# Swapping side chains on a minibinder against a DUF1018 protein

The target is a DUF1018 domain-containing protein from Flavobacteriaceae.

Target sequence: MQATKKQKQLIHLNTPNRDIKEEFVQWATGSVEKTSTNDLSFEQANEIIKKLGKQPVKVTKEDSPMFWGYFDRSNKQHLQIQSLLHQIKWTMANTKYGRVPDLARFGSWLQSDRSPVRKPLKKMTPAECSKIINALNGILKTLYK

Starting minibinder: SEYERRKKESEARIIETFEKFLIAGSVSGDPDLMRQIDESIDEVIDVLQALLTGEGETLEALEAKLAALEQLVEELDDEVAKSNQ

A model of the two together, with the target as the first chain:
Amino acid sequence: MQATKKQKQLIHLNTPNRDIKEEFVQWATGSVEKTSTNDLSFEQANEIIKKLGKQPVKVTKEDSPMFWGYFDRSNKQHLQIQSLLHQIKWTMANTKYGRVPDLARFGSWLQSDRSPVRKPLKKMTPAECSKIINALNGILKTLYK
Amino acid sequence: SEYERRKKESEARIIETFEKFLIAGSVSGDPDLMRQIDESIDEVIDVLQALLTGEGETLEALEAKLAALEQLVEELDDEVAKSNQ
């Protein structure tokens, strides 16, 4: 299992420069050729995090961008967001279901600086969901000019 | 090694099964089956976490939990496909 985005961010934030970071990667992988945090396994990243005096990261569903974009179909605001994703064409073809929301794309957008609220959709309050709806309406307006 | 190959394969199967669940559930899905699968995912993650930290879990235990989860997700996938026609 590869290192998560959270693990890679912790390593970058807690190393003073690129040279020190690359030395940690070489140490954890046992390879002088591996210098990127993208070369780390989940376990190797946690060995570095512990060495830096920080708590190791647990395996979680929140590591998945698709989980961030996942809907509660009983929530009216989530259904409105799903409709907006179809309108802005953030969808993908599925062999069994036809056209479905592109959860990876939406989830990655939620994780990015472009989102007004950076948490999984299912963990958002109604006010936070309203901010997402407003942002997606803004995208829709620009696409159909 | 064979252990590392099986471990890597199990990790890939977990991700694939979870993504399949998320897609099917975003389209439709029986709420009780969805809850059962969500609980099964949490159990698989707990076993994986224990395996990764050396806390007494085996790869065989992970593989067994994963096979059960995969069966539930296939049931959901089939149910959603029928209802979506």

All structures and binding changes here come from a computational model assessing predicted interfaces, not from measurement.

## Ala81 to Phe

Against the starting design, Ala81 to Phe likely loses on binding. The alanine, in the binder's third helix, only grazes the target's Lys96 and Tyr97, while the phenylalanine rests against Lys96. Meanwhile, the binder's Phe18 and Leu22 lose touch with the target's Ser64 and Phe67, respectively, which may outweigh the local gain.

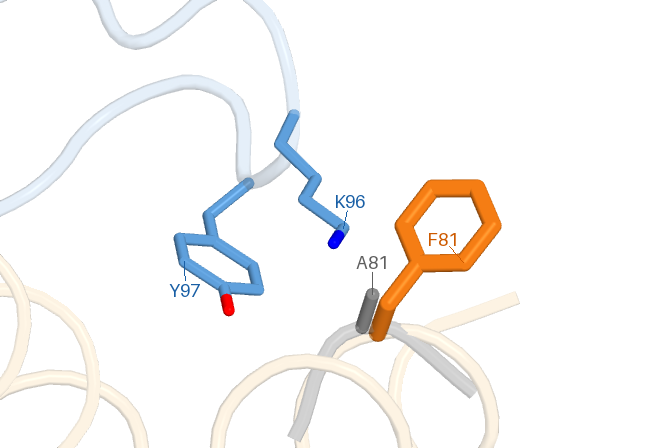
Ala81 to Phe beside the target's Lys96 and Tyr97, with the old side chain gray, the new one orange and target residues blue. These views use one predicted model apiece and draw its polar contacts as dashes; the text counts only contacts that most of the models share.

## Gly29 to Arg

For Gly29 to Arg, the predicted call is much worse. This loop glycine has no steady contact with the target, and the arginine brings a positive charge close to the target's Arg73. Repulsion is a plausible cause, as is the loss of glycine's backbone freedom. The binder's Phe18, Leu22 and Ile41 also shed contacts.

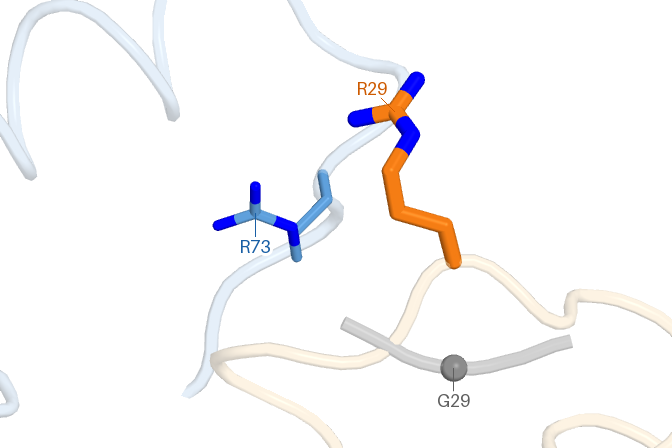
Gly29 to Arg near the target's Arg73.

## Phe21 to Ile

What Phe21 to Ile does to modelled binding is reduce it. The first-helix phenylalanine just brushes the target's Tyr70, and isoleucine makes no lasting contact. The binder's Asp38 and Ile41 both let go of the target's Lys61, so the ring may help hold the first two helices in position.

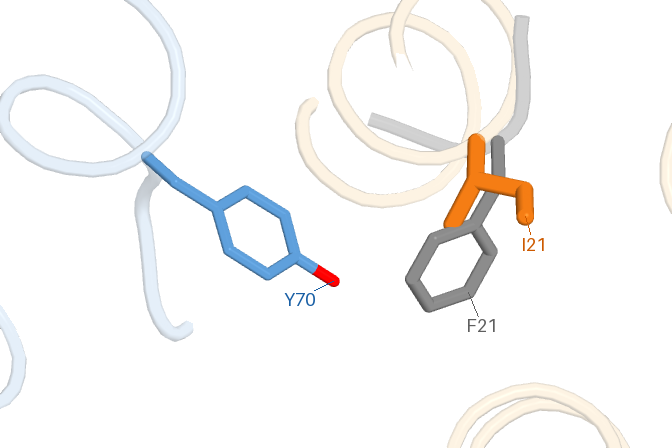
Phe21 to Ile near the target's Tyr70.

## Lys7 to Glu, Glu19 to Asp and Asp77 to Glu

With Lys7 to Glu, Glu19 to Asp and Asp77 to Glu together, the interface is predicted to bind much worse. Reversing the charge at binder position 7 removes a salt bridge to the target's Glu43, while Asp19 still lies against the target's Met66. In the third helix, the longer Glu77 keeps the salt bridge to the target's Lys96 but gives up aspartate's hydrogen bonding to Tyr97. Either loss could matter, and this design cannot separate them.

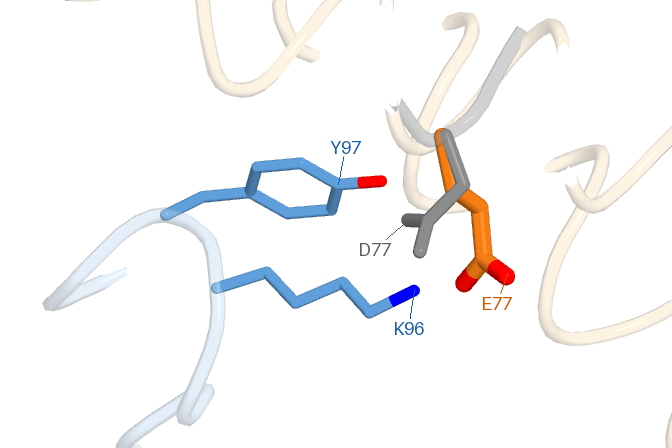
Asp77 to Glu beside the target's Lys96 and Tyr97.

## Ser26 to Trp

Ser26 to Trp likely loses to the current lead, still the starting design, on binding. This first-helix serine touches the target's Leu103 and hydrogen-bonds through its backbone to Arg73 and Gln82. Tryptophan lies against the target's Phe71, Gln82 and Leu103, but the hydrogen bonds disappear. A small residue probably lets the backbone approach more closely.

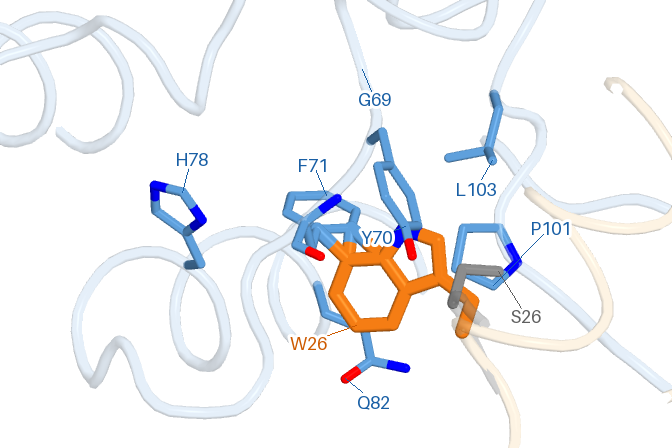
Ser26 to Trp among target residues including Phe71, Gln82 and Leu103.

## Val27 to Phe

The computed verdict on Val27 to Phe is worse. Valine, also in the first helix, nestles against the target's Tyr97 and Val100, and phenylalanine keeps both while reaching Arg73. However, the binder's Phe18, Leu22 and Ile41 each lose contact, suggesting that the ring fits only by nudging the binder out of place.

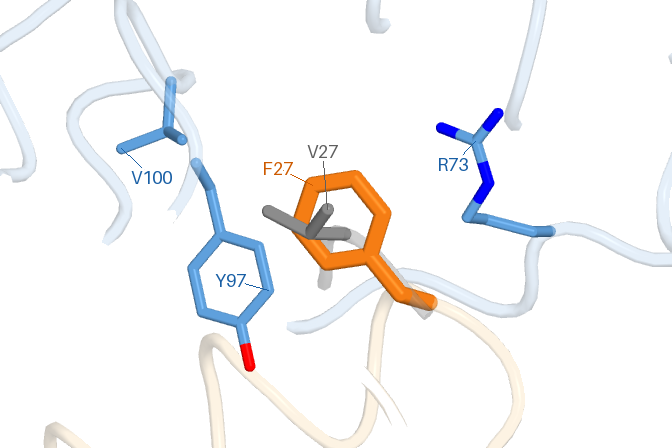
Val27 to Phe with the target's Arg73, Tyr97 and Val100.

## Ile45 to Met

Ile45 to Met is expected to reduce binding sharply. From the second helix, isoleucine sits against the target's Val59 and Lys61. Methionine adds Thr60, while the binder's neighboring Ile41 comes away from Lys61. These modest changes do not explain so large a drop.

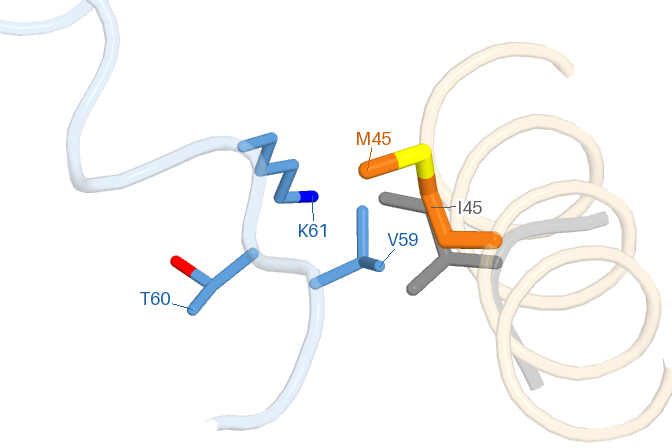
Ile45 to Met beside the target's Val59, Thr60 and Lys61.

## Ala24 to Met, Gly25 to Thr and Val27 to Tyr

For the design combining Ala24 to Met, Gly25 to Thr and Val27 to Tyr, the modelled interface binds far worse. Met24 meets the target's Tyr97 as alanine does, and Thr25, like glycine, only skims the region around Tyr70 and Arg73. Tyr27 retains the target's Tyr97 and Val100 and adds a backbone hydrogen bond to Arg73. No lost contact accounts for the result, though enlarging three nearby residues may crowd the end of the first helix.

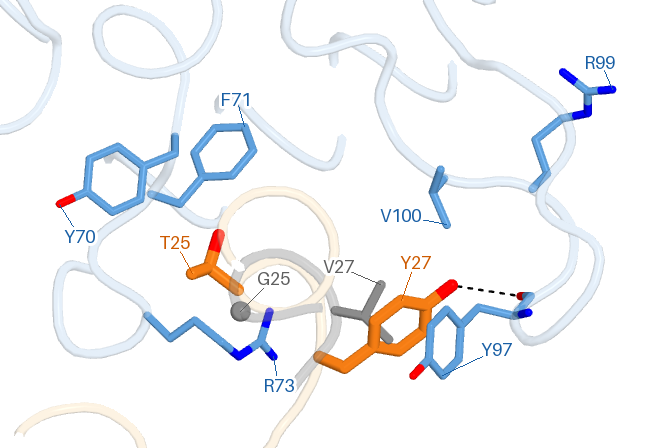
Val27 to Tyr and Gly25 to Thr near the target's Tyr70, Arg73, Tyr97 and Val100.

## Ile41 to Phe

Against the current lead, Ile41 to Phe likely loses heavily on binding. The second-helix isoleucine leans on the target's Lys61, whereas phenylalanine finds no steady partner. The binder's Phe18 and Leu22 lose contacts too, so the rigid ring may fit poorly where a compact, branched side chain sits comfortably.

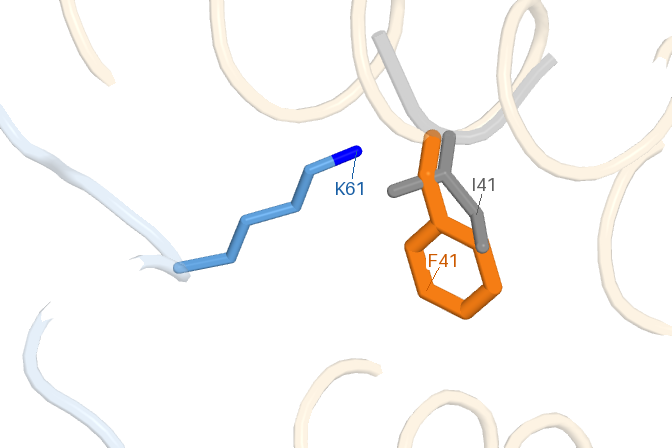
Ile41 to Phe near the target's Lys61.

## Phe18 to Tyr, Ser26 to Glu and Leu52 to Lys

For Phe18 to Tyr, Ser26 to Glu and Leu52 to Lys, the predicted call is far worse. The model cannot place this binder reliably, so the new contacts are unknown. In the lead, Phe18 meets the target's Lys61, Ser64 and Phe67, Ser26 touches Leu103, and Leu52 lies against Phe42 and Glu43. Adding polar or charged groups at these partly hydrophobic sites could be costly, but no single swap can be blamed.

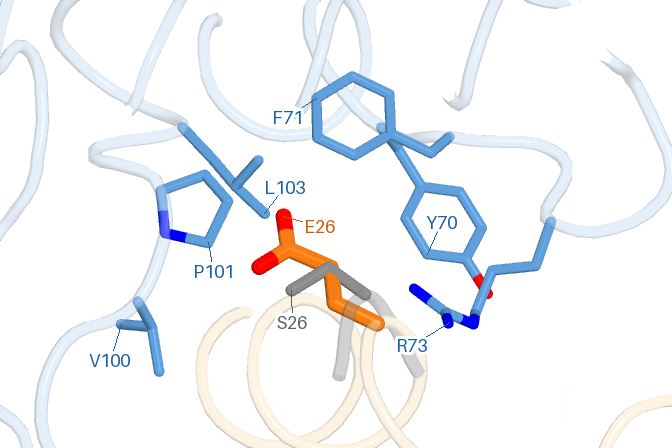
Ser26 to Glu, overlaid on the earlier design's pose, near the target's Phe71, Arg73 and Leu103.

## Ile14 to Thr

What Ile14 to Thr does to predicted binding is improve it. Neither side chain at this first-helix position makes steady contact with the target, although the binder's distant Ala81 now settles against the target's Lys96. The effect is presumably indirect, perhaps a change in how the helices sit together. This design becomes the current lead.

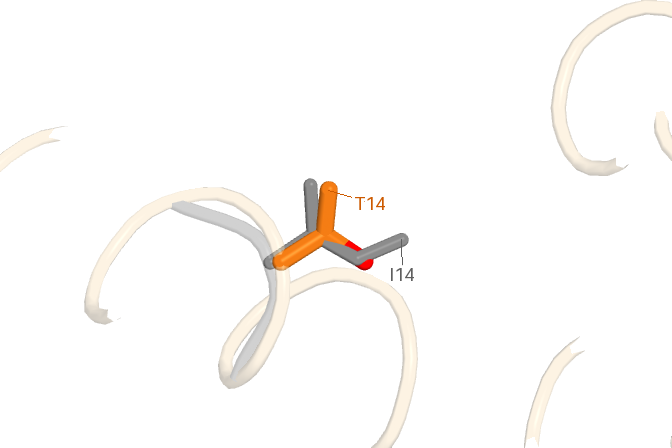
Ile14 to Thr, with no target residue close enough to draw.

## Ala24 to Ile, Pro31 to Lys and Ala81 to Phe

With Ala24 to Ile, Pro31 to Lys and Ala81 to Phe, the interface is computed to bind better. Ile24 has less contact with the target's Tyr97 than alanine does, and position 31, in the second helix, stays clear of the target. Phe81 now lies against both Lys96 and Tyr97 of the target. The binder's Ser28 and Asp77 gain backbone hydrogen bonds to the target's Arg73 and Tyr97, respectively, while some contacts go, including Asp38's salt bridge to Lys61.

Phe81 alone is unfavorable in the starting design, so either its value depends on context or the other swaps carry the gain. All three join Thr14 in the current lead.

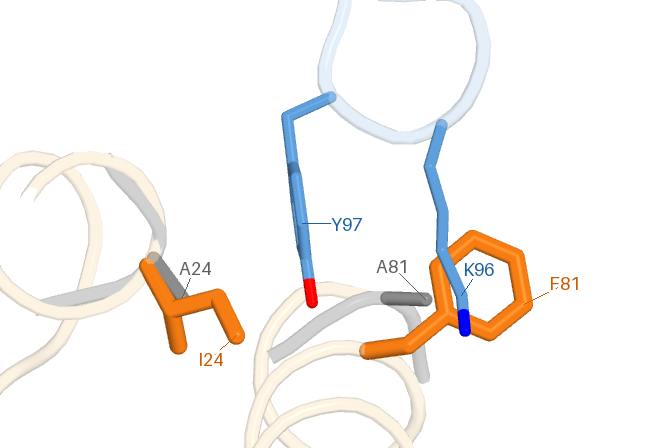
Ala81 to Phe and Ala24 to Ile beside the target's Lys96 and Tyr97.

## Leu48 to Phe, Leu52 to Pro and Phe81 to Leu

Together, Leu48 to Phe, Leu52 to Pro and Phe81 to Leu likely lose badly on binding. Phe48 gives up leucine's light contact with the target's Met1 and Val59, Pro52 leaves Phe42 and Glu43, and Leu81 only grazes Lys96 and Tyr97. The binder's Lys7 salt bridge and Glu11 hydrogen bond also vanish. Proline could disrupt the second helix, but all three positions lose contact, so the cause remains open.

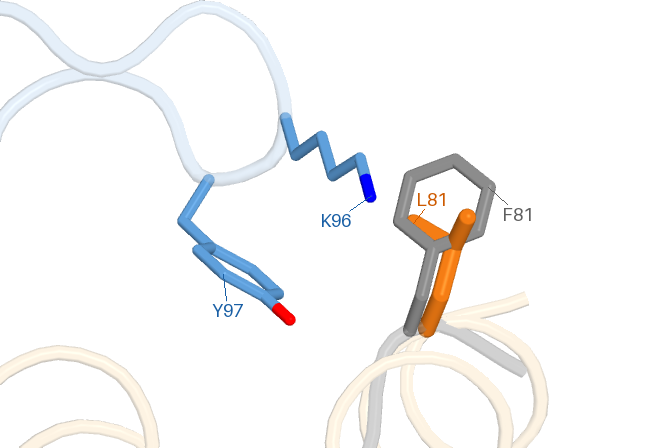
Phe81 to Leu beside the target's Lys96 and Tyr97.

## Gln49 to Met

The model's call on Gln49 to Met is worse. This second-helix glutamine rests against the target's Lys58 and hydrogen-bonds to the backbone of Val59. Methionine touches both, and Phe42 as well, but cannot donate that hydrogen bond. The amide seems to be worth more here than extra hydrophobic surface.

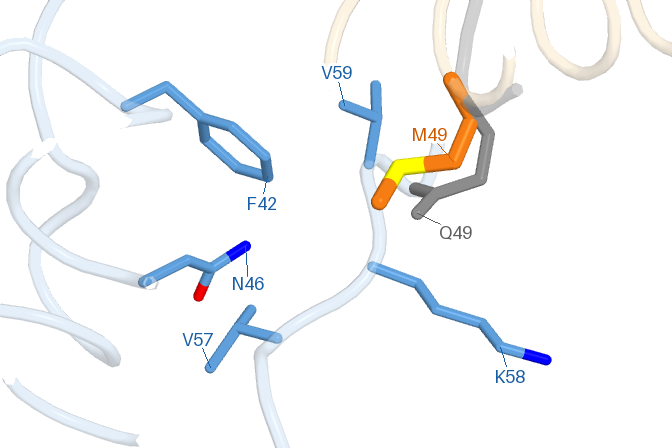
Gln49 to Met with target residues including Phe42, Lys58 and Val59.

## Lys7 to Asn, Gly25 to Trp and Leu48 to Phe

The predicted effect of Lys7 to Asn, Gly25 to Trp and Leu48 to Phe is to reduce binding greatly. Asn7 loses the salt bridge to the target's Glu43, and Phe48 again finds no steady partner. Trp25 makes fuller contact with the target's Tyr70 than glycine does, but the binder's Phe81 slips off the target's Tyr97. All three positions also figure in earlier unfavorable combinations, though none is tested alone.

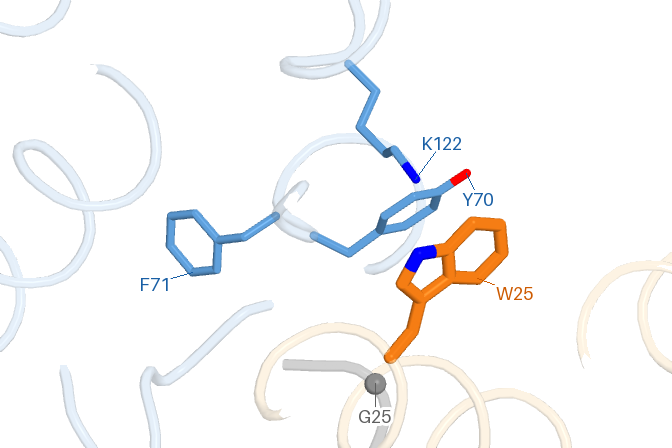
Gly25 to Trp near the target's Tyr70, Phe71 and Lys122.

## Glu43 to Arg

When the binder's own Glu43 changes to Arg, the interface is expected to bind better. Neither residue at this second-helix position steadily touches the target, but the interface rearranges. The binder's Asp38 gains a hydrogen bond to the target's Tyr70 and a salt bridge to Lys122. The binder's Ser26 trades its bonds to the target's Arg73 and Gln82 for one to the Phe71 backbone, and Phe18 leaves Phe67. The charge reversal probably acts indirectly, and Arg43 is carried into the current lead.

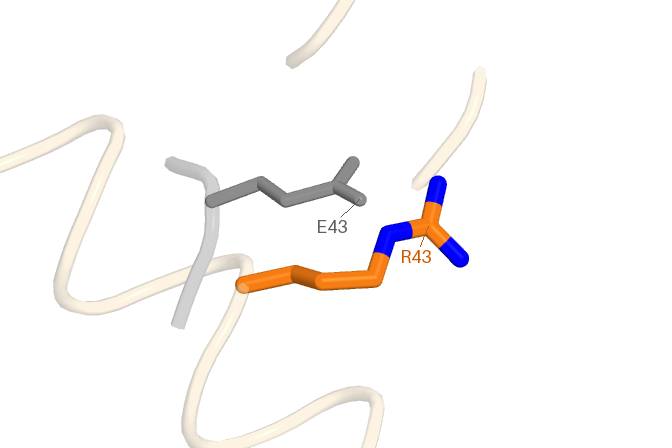
The binder's Glu43 to Arg, with no target residue close enough to draw.

## Glu75 to Tyr

Against the current lead, Glu75 to Tyr likely ties on binding. Neither side chain at this third-helix position engages the target, which may explain the tolerance. The binder's Ser26 loses its hydrogen bond to the target's Phe71 at no evident cost, and the lead keeps Glu75.

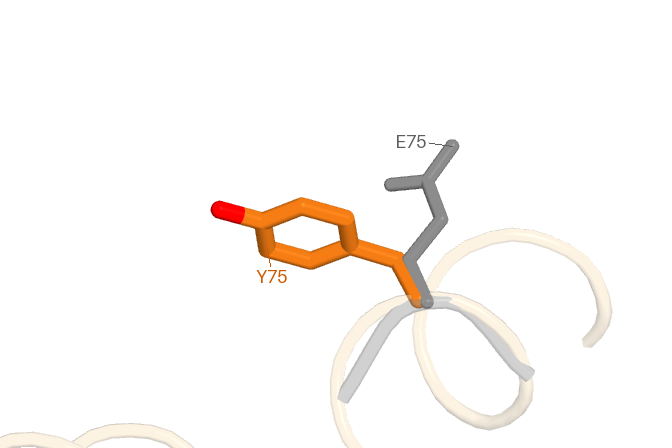
Glu75 to Tyr, with no target residue close enough to draw.

## Ile45 to Met, with the accumulated swaps

This time, the predicted call on Ile45 to Met is no real difference. Isoleucine now touches the target's Thr60 and Lys61, and methionine adds Val59 with no loss elsewhere. The same swap is strongly unfavorable in the starting design, so its cost appears to depend on the surrounding structure. The lead keeps Ile45.

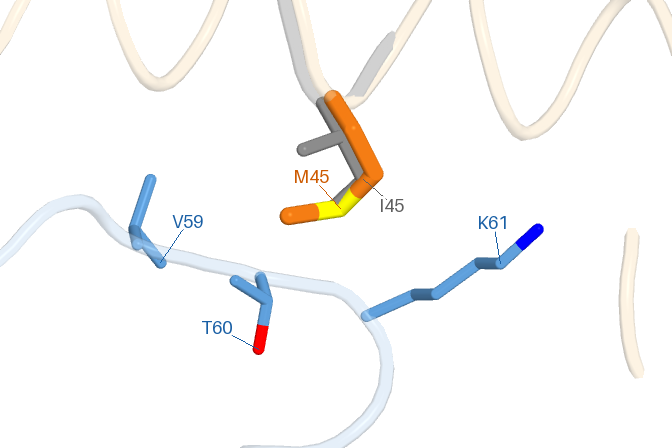
Ile45 to Met with the target's Val59, Thr60 and Lys61.

## The best design and what the target wants

The best design carries Ile14 to Thr, Ala24 to Ile, Pro31 to Lys, Glu43 to Arg and Ala81 to Phe. Its interface is modelled with confidence, and it is predicted to bind far better than the start.

Final sequence: SEYERRKKESEARTIETFEKFLIIGSVSGDKDLMRQIDESIDRVIDVLQALLTGEGETLEALEAKLAALEQLVEELDDEVFKSNQ

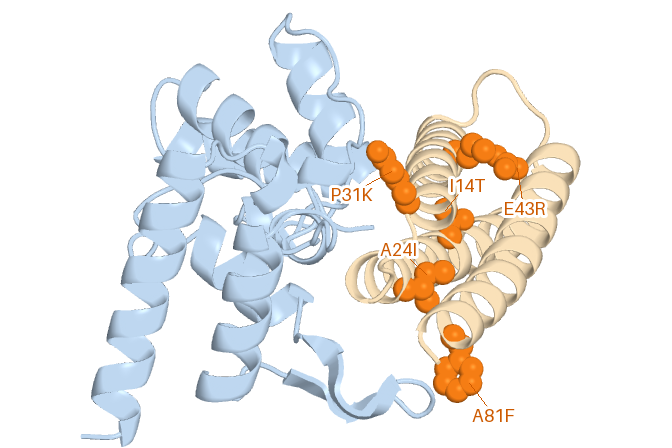
The whole final complex, with the target pale blue, the binder pale orange and side chains that differ from the start as orange spheres.

The predictions favor a first helix with hydrophobic Phe18, Leu22 and Ile23 over the target's stretch from Lys61 to Tyr70, supported by Phe21. They prefer a small Ser26 beside the target's Phe71 and Leu103, a compact Val27 against Tyr97 and Val100, and glycine at binder position 29.

In the second helix, the favored design has aliphatic residues at 41, 45, 48 and 52, facing the target's Tyr70, Lys61, Val59 and Phe42, respectively, with Gln49's amide bonding to the Val59 backbone. In the third, Asp77, Val80 and Phe81 gather around the target's Lys96 and Tyr97. Charges are complementary: the binder's Lys7 pairs with the target's Glu43, Asp38 with Lys122, Asp42 with Lys61, and Asp77 and Asp78 with Lys96. Many of these positions are never varied alone, so their roles rest largely on the modelled structure.

The predictions disfavor aromatic bulk at binder positions 26, 27 and 41, arginine at 29 near the target's Arg73, and trading hydrogen bonds for hydrophobic contact. Both single swaps that improve predicted binding, Thr14 and Arg43, lie away from direct contact, so the positions behind the interface deserve attention too.